User: How does this starting design, a 63-residue minibinder, sit on its target, an exosome subunit from Nitrososphaeria?

Target: MFSSLDISILVHATEDENKILNHILENFRLPTNVVTIDCVKTEGHWKNPIMRLIVSTSSDIERLYTDLCNQLRINYGSEDLDKYLKNNLDERGSLYIRLDKQKLCARTILLSDTDAVRMIFKKKGKFEK

Starting design: PSLIEKLRRLLEAFPDFEVEEKPDGFAVRRKRTGKVLRMKLNPDNVDEARVIKFVRWFAEYFQ

In silico complex, binder last:
């Protein structure tokens, strides 16, 4: 169904990007040979920086999706999860799941509207215009 | 020395990695796998110590 995943994180000046990435790579068991990491700074001042990290992969997407949904189903139940998924599917078929960054670093998968790690599952070629 | 020169010196300890300068930043690539860290930087406002620490982590993690 999905062909790729982008994991997007905003890292604040007081946070350690190495530690956050270690947790993400370990929690989702991303193979080291199949990911790309992009670091994109927002415009403005490095002295109060927001570092955007984007971890991208096109391998093992069905396992990643299934594992994430299974854990969220355990935590929130099938009805609430299905509503969340429907409400977070955009017109291009991309699915956005926002996870609590601090809880994820503590190995807990919880949804969050603030300070979130964004999991973006994408479909190739679903929207041609 | 420039940030790129500092990164090349760092990567002497990681011979499978190379740094390539870009118009708006740099890329660090693992030669055997093509694994890439791409960074876009504001050269007038870059925290070099943070960048060097991140590139070291990348090379250590993906070596």
């Amino acid at each position: 169904m999905f062909s790729s995943l982008d994991i997007s994180i905003l890292v604040h000046a007081t946070e350690d990007e190495n530690k956050i990435l270690n947790h993400i790579l370990e929690n989702f068991r991303l193979p080291t040979n199949v990911v790309t990491i992009d670091c994109v700074k927002t415009e403005g001042h490095w002295k109060n920086p927001i570092m955007r990290l984007i971890v991208s992969t096109s391998s093992d997407i069905e396992r990643l999706y299934t594992d994430l949904c299974n854990q969220l189903r355990i935590n929130y139940g099938s009805e609430d999860l299905d509503k969340y998924l429907k409400n977070n599917l955009d017109e291009r078929g991309s699915l956005y799941i926002r996870l609590d960054k601090q809880k994820l670093c503590a190995r807990t998968i919880l949804l969050s509207d603030t300070d979130a790690v964004r999991m973006i599952f994408k479909k190739k070629g679903k929207f041609e215009k | 020395p420039s940030l790129i020169e500092k990164l090349r010196r760092l990567l002497e300890a990681f011979p499978d990695f190379e740094v390539e300068e870009k118009p708006d930043g740099f890329a660090v690539r693992r030669k055997r796998t093509g694994k890439v860290l791409r960074m876009k930087l504001n050269p007038d406002n870059v925290d070099e110590a943070r960048v060097i620490k991140f590139v070291r982590w990348f090379a250590e993690y993906f070596q």

Model: The binder's third strand pairs with a target strand, making backbone hydrogen bonds to target I37 and C39. Its second helix lays aromatic side chains over target L21, L25 and I37, while binder R50 and K53 form salt bridges with target E17 and D16. All structures and binding outcomes here are computed predictions, not measurements.

User: Binder K40, on the pairing strand, shares a backbone hydrogen bond with target C39. Tighter or looser binding after K40E?

Model: Tighter, by prediction, so this variant becomes the running best. Glutamate keeps the same backbone bond, and the contacts don't explain the gain. Removing a positive charge near target K41 may help.

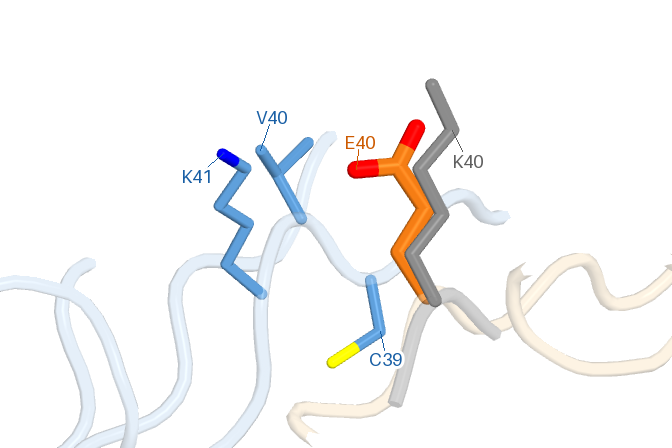
K40E beside target C39, V40 and K41, with the old side chain gray, the new one orange and target residues blue. Here and below, any dashes link polar atoms that lie close in one sampled model; the text follows the consensus of the predictions, so the two can differ.

User: Binder K35 contacts target T32 and N33, while helix residues F54, F58 and Y61 cover target L21, I37 and L25. Does combining K35E, F54Y, F58W and Y61N undermine what the running best does well?

Model: Yes, predicted binding suffers badly, and the variant is dropped. It has no reliable placement on the target. Larger rings may crowd the hydrophobic patch, but no single mutation can be blamed.

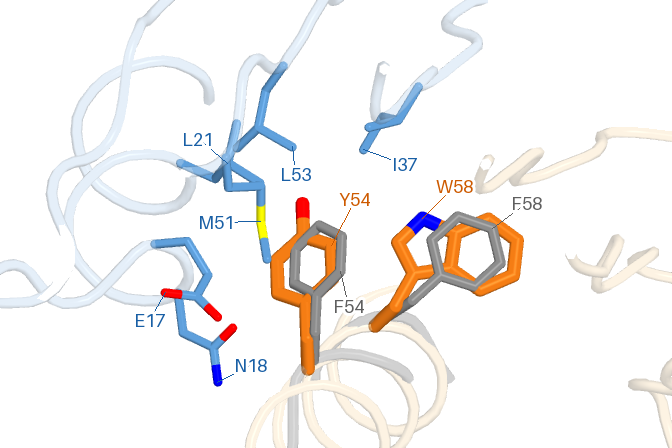
F54Y and F58W laid onto the earlier pose, near target L21, I37 and L53.

User: Binder L37 and F58 both rest on target I37, and binder R50 and K53 supply the helix's salt bridges. Would you expect L37R, R50G, K53A and F58R to help engagement?

Model: No, they should hinder it greatly, so the running best stands. No dependable bound arrangement emerges, plausibly because the salt bridges vanish while charged groups replace hydrophobic packing.

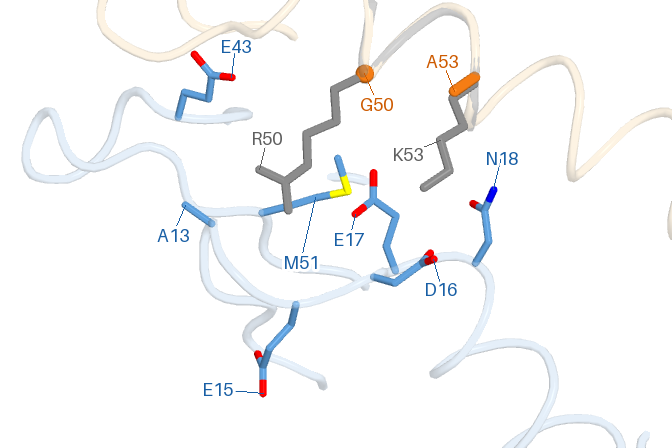
R50G and K53A laid onto the earlier pose, near target D16 and E17.

User: Binder D47 sits in a loop, with no lasting target contact. Tighter or looser after D47K?

Model: Far looser in the prediction, and the mutation is discarded. The binder's position becomes uncertain, which direct contacts don't explain. The aspartate might stabilize the loop leading into the second helix.

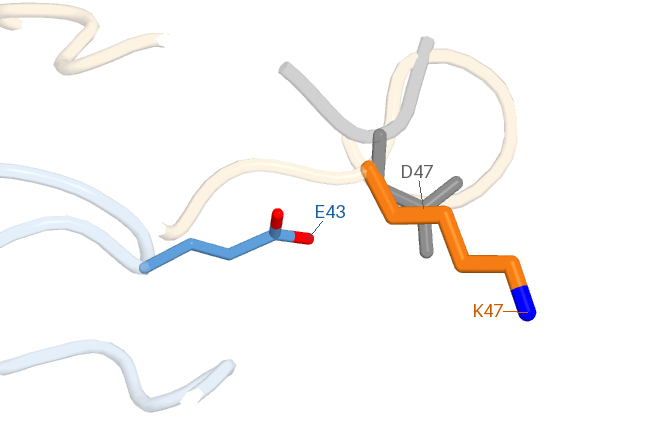
D47K laid onto the earlier pose, with target E43.

User: Binder K35, early in the pairing strand, hydrogen-bonds to the target T32 backbone and leans on target N33. Does K35A undermine the running best?

Model: No, it builds on it with a large predicted gain and is carried forward. Alanine only grazes the target, but new backbone bonds join binder G34 to target N33 and binder V36 to target V35. Binder E40 also bonds to the target K41 backbone. A small side chain probably lets the strands pair over a longer stretch.

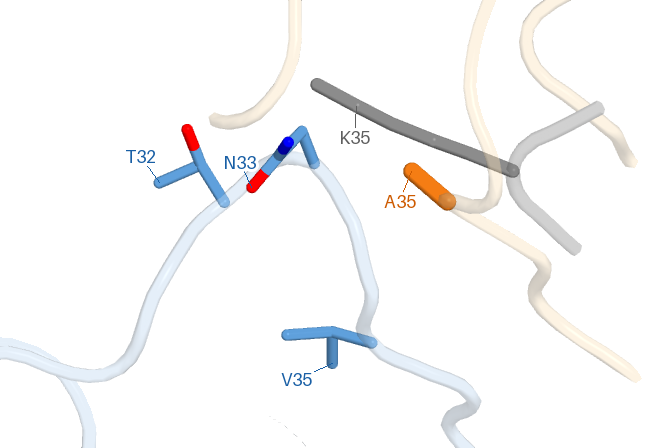
K35A beside target T32, N33 and V35.

User: Binder L37, midway along that strand, lies against target I37. Would you expect L37F to help?

Model: No, it should hinder engagement severely, so leucine stays. The ring reaches target I37 and C39, but binder E40 loses its bond to target K41. Extra bulk may shift the paired strands, so touching more residues need not mean fitting better.

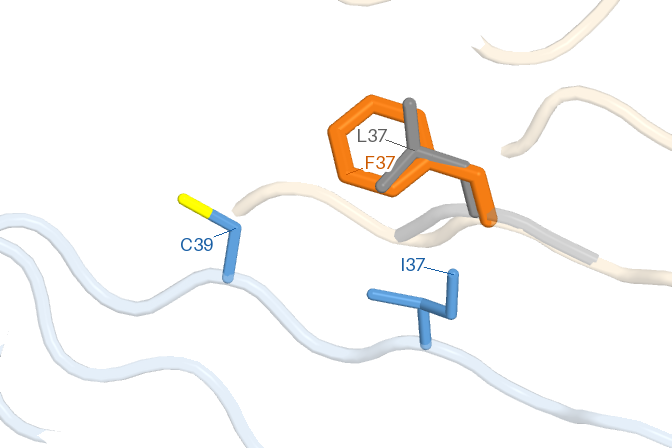
L37F beside target I37 and C39.

User: Binder V36 pairs with the target strand, N42 grazes target K41, K53 bridges to target D16, and F54 covers target E17, L21 and L53. Tighter or looser after V36L, N42D, K53R and F54L?

Model: Neither, really, as modelled, and the running best stays. Binder L36 adds packing on target T36, and R53 keeps the bridge while bonding to target N18. Binder L54 makes only glancing contact and D42 nothing steady, so gains and losses may cancel.

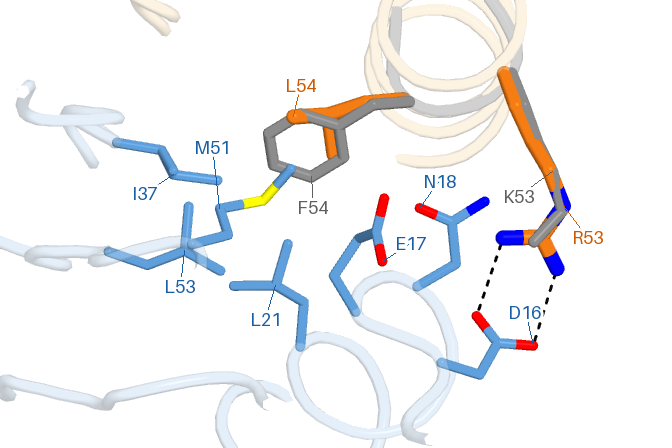
F54L and K53R near target D16, E17, N18 and L21.

User: Binder M39 touches target C39, R50 target E17 and M51, F54 target L21, and Y61 target L25. Do M39I, R50E, F54L and Y61R undermine that fit?

Model: No, the variant is predicted to keep pace, though it isn't adopted. Binder E50 sits near the like-charged target E17 but forms a salt bridge with target K41. Binder L54 meets target C39 as I39 withdraws, and binder R61 hydrogen-bonds to target N22. New partners may offset the losses.

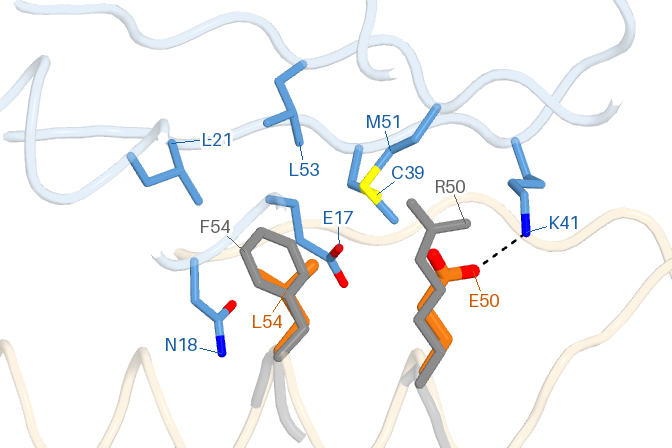
R50E and F54L near target E17, C39, K41 and M51.

User: Binder E40 runs along target C39 to K41, N42 brushes target K41, Y61 covers target L25, and F62 meets target L25, T32, V35 and I37. Should E40Q, N42D, Y61K and F62M help engagement?

Model: Yes, they should, and all four join the running best. Binder K61 still covers target L25, adding a hydrogen bond to target N22 and a salt bridge with target E26. Binder M62 keeps target T32 and V35, binder Q40 and D42 retain the earlier contacts, and binder A35 now pairs with target N33. Lysine's greasy stem and charged tip seem suited to the patch's rim, though credit belongs to the set.

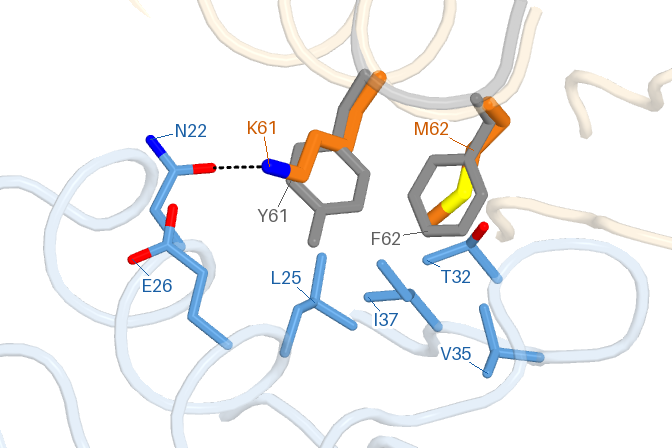
F62M and Y61K near target N22, L25, E26, T32 and V35.

User: Binder F54 lies on target E17, L21 and L53. Tighter or looser after F54R?

Model: Neither, by prediction, so phenylalanine remains. Arginine packs against target E17, C39 and M51 and forms a salt bridge with that glutamate, perhaps repaying the lost leucine contacts.

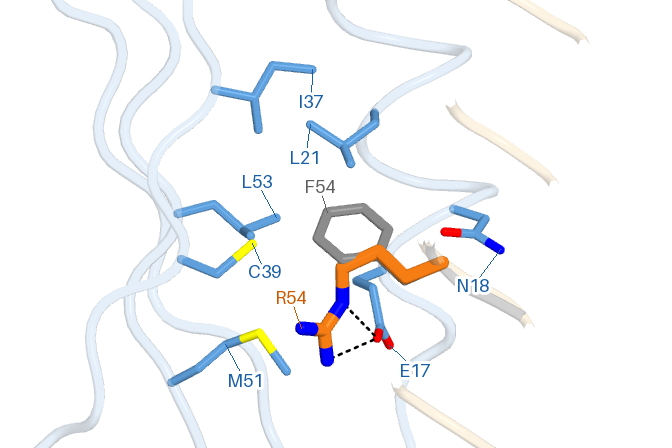
F54R among target E17, L21, C39, M51 and L53.

User: Binder L37 touches target I37, R38 bridges to target D38, and R50 and F54 both meet target E17. Do L37I, R38M, R50K and F54H undermine the running best?

Model: Yes, heavily in the prediction, and none is kept. The model finds no convincing placement. Losing the cross-strand salt bridge while reshaping nearby packing could be responsible, but the effects can't be separated.

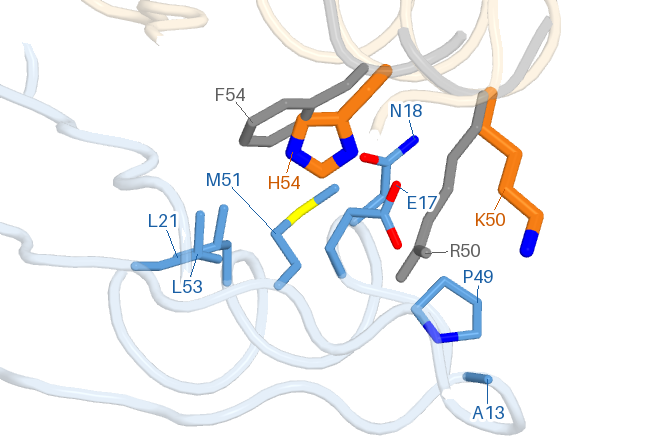
F54H and R50K laid onto the earlier pose, near target E17, L21 and M51.

User: Binder M39 and Q40 contact target C39, W57 spans target N18, L21, N22, L25 and I37, and K61 bridges to target E26. Would you expect M39V, Q40P, W57F and K61E to help?

Model: No, they should be a major hindrance, and the running best holds. With no trustworthy pose, the reasons are inferred: proline lacks the backbone NH used in strand pairing, phenylalanine cannot make tryptophan's hydrogen bond to target N22, and glutamate may repel target E26.

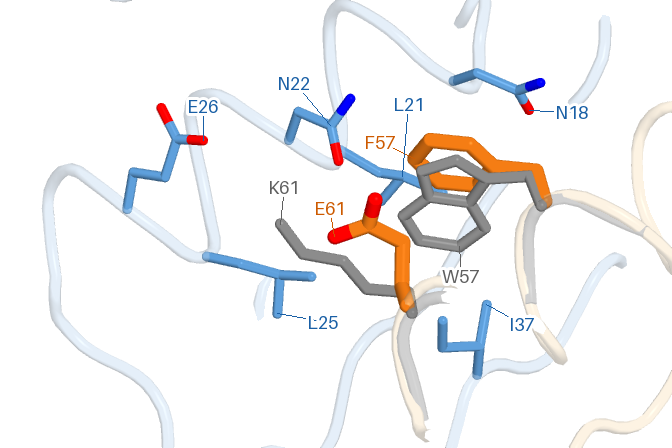
W57F and K61E laid onto the earlier pose, near target N22, L25 and E26.

User: Binder L37 and M39 rest on target I37 and C39, while binder F54 and K61 grip the target helix. Tighter or looser after L37F, M39E, F54N and K61G?

Model: Much looser, as computed, so the variant is set aside. The strand residues keep their partners, but binder N54 trades leucine packing for hydrogen bonds to target E17 and N18, and binder G61 holds nothing. Thinner helix packing may compound L37F, which is unfavorable alone.

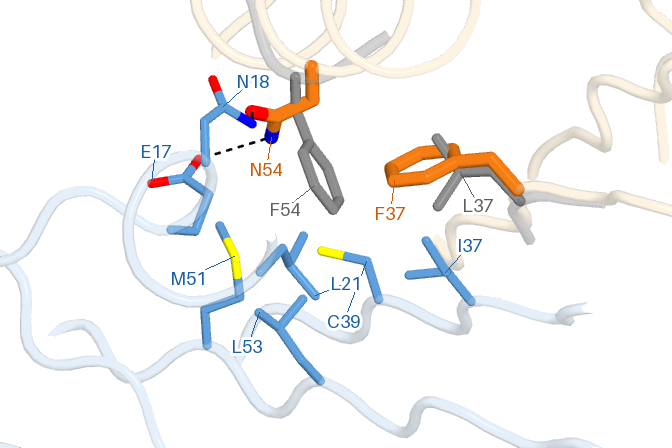
F54N and L37F near target E17, N18, L21 and I37.

User: Binder Q40 and D42 adjoin target K41, F58 sits on target I37, and K61 pairs with target E26. Do Q40H, D42A, F58Y and K61R undermine that arrangement?

Model: Yes, predicted binding falls steeply, and they are left behind. Binder H40 maintains strand pairing and Y58 still meets target I37, but binder W57 loses that isoleucine, R61 lacks the salt bridge and A42 has no steady partner. Tyrosine's hydroxyl may disturb the hydrophobic center, though nothing isolates it.

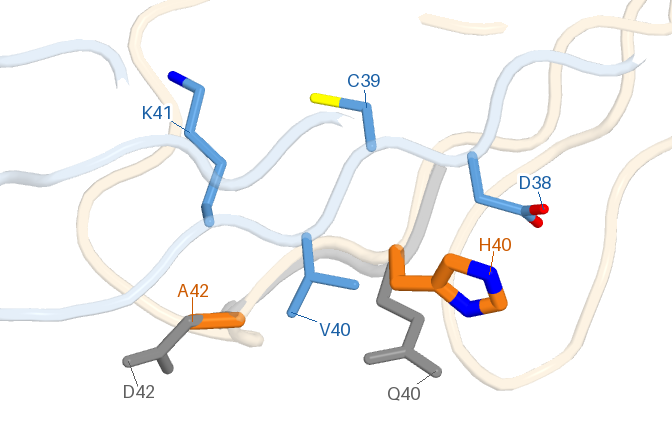
Q40H and D42A beside target C39, V40 and K41.

User: Binder G34 skims target N33 and V35, Q40 pairs with target C39, loop residue L41 has no regular target contact, and K53 bridges to target D16. Should G34S, Q40W, L41D and K53Y help engagement?

Model: No, they should impair it sharply, leaving the running best unchanged. Binder W40 loses the backbone pairing, Y53 swaps the salt bridge for packing on target N18, and binder S34 and D41 offer little or no contact. This end of the interface probably frays.

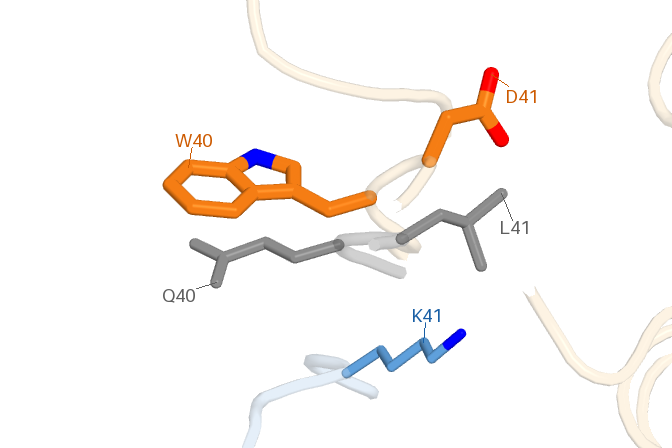
Q40W and L41D near target K41, with the old binder laid onto the new pose.

User: Binder V36 makes backbone bonds to target V35 and I37 and touches target T36. Tighter or looser after V36L alone?

Model: Neither, really, in the model, so valine stays. Leucine makes the same contacts, suggesting that the backbone does most of the work here.

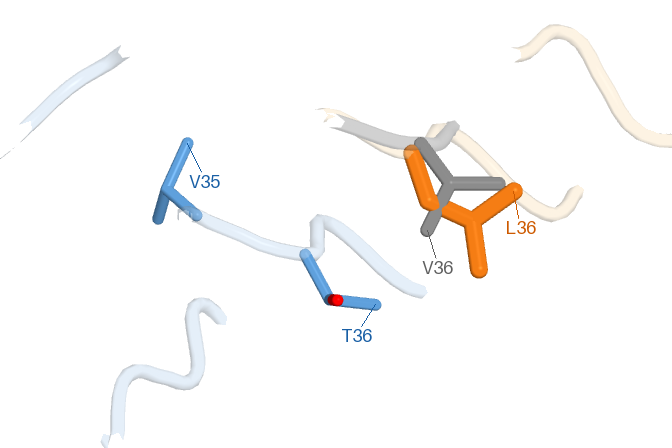
V36L beside target V35 and T36.

User: Binder K61 engages target N22, L25 and E26. Does K61R undermine that?

Model: No, it is expected to keep pace, and lysine is retained. Arginine holds target N22 and L25 without the salt bridge, which suggests that bridge is dispensable.

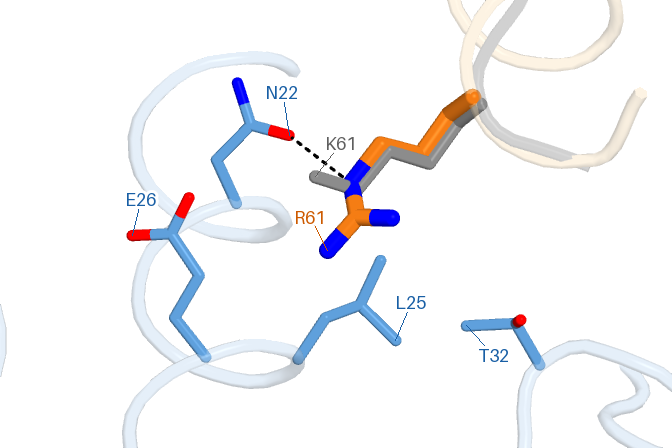
K61R near target N22, L25 and E26.

User: Which design ranks best overall?

Model: The one carrying K35A, K40Q, N42D, Y61K and F62M. It has a confidently modelled interface and is predicted to bind far better than the start.

Best design: PSLIEKLRRLLEAFPDFEVEEKPDGFAVRRKRTGAVLRMQLDPDNVDEARVIKFVRWFAEKMQ

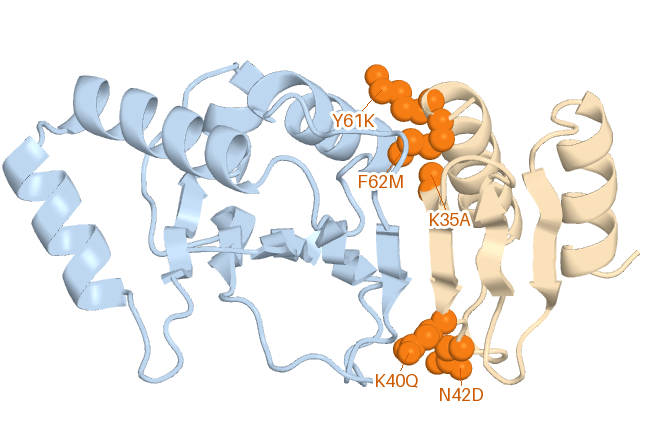
The whole final complex, target pale blue and binder pale orange, with side chains that differ from the start as orange spheres.

User: What does this target want from a binder?

Model: The predictions favor a binder strand, positions 35 to 40, paired along target N33 to C39. They prefer small alanine at 35, leucine at 37, and glutamate or glutamine at 40, with binder R38 facing target D38. Valine and leucine serve equally at 36.

On the binder helix, they favor keeping W57 and F58 over the target's hydrophobic patch, although neither is varied alone. Around that center, a positive side chain at 53 suits target D16, and lysine or arginine at 61 suits target N22 and L25. Position 54 accepts phenylalanine or arginine, and binder R50 pairs with target E17 but appears replaceable when other contacts compensate.

The predictions argue against phenylalanine at binder position 37 and lysine at 47. Less certainly, since those mutations come in groups, they disfavor proline or tryptophan at 40 and added bulk or charge at 58.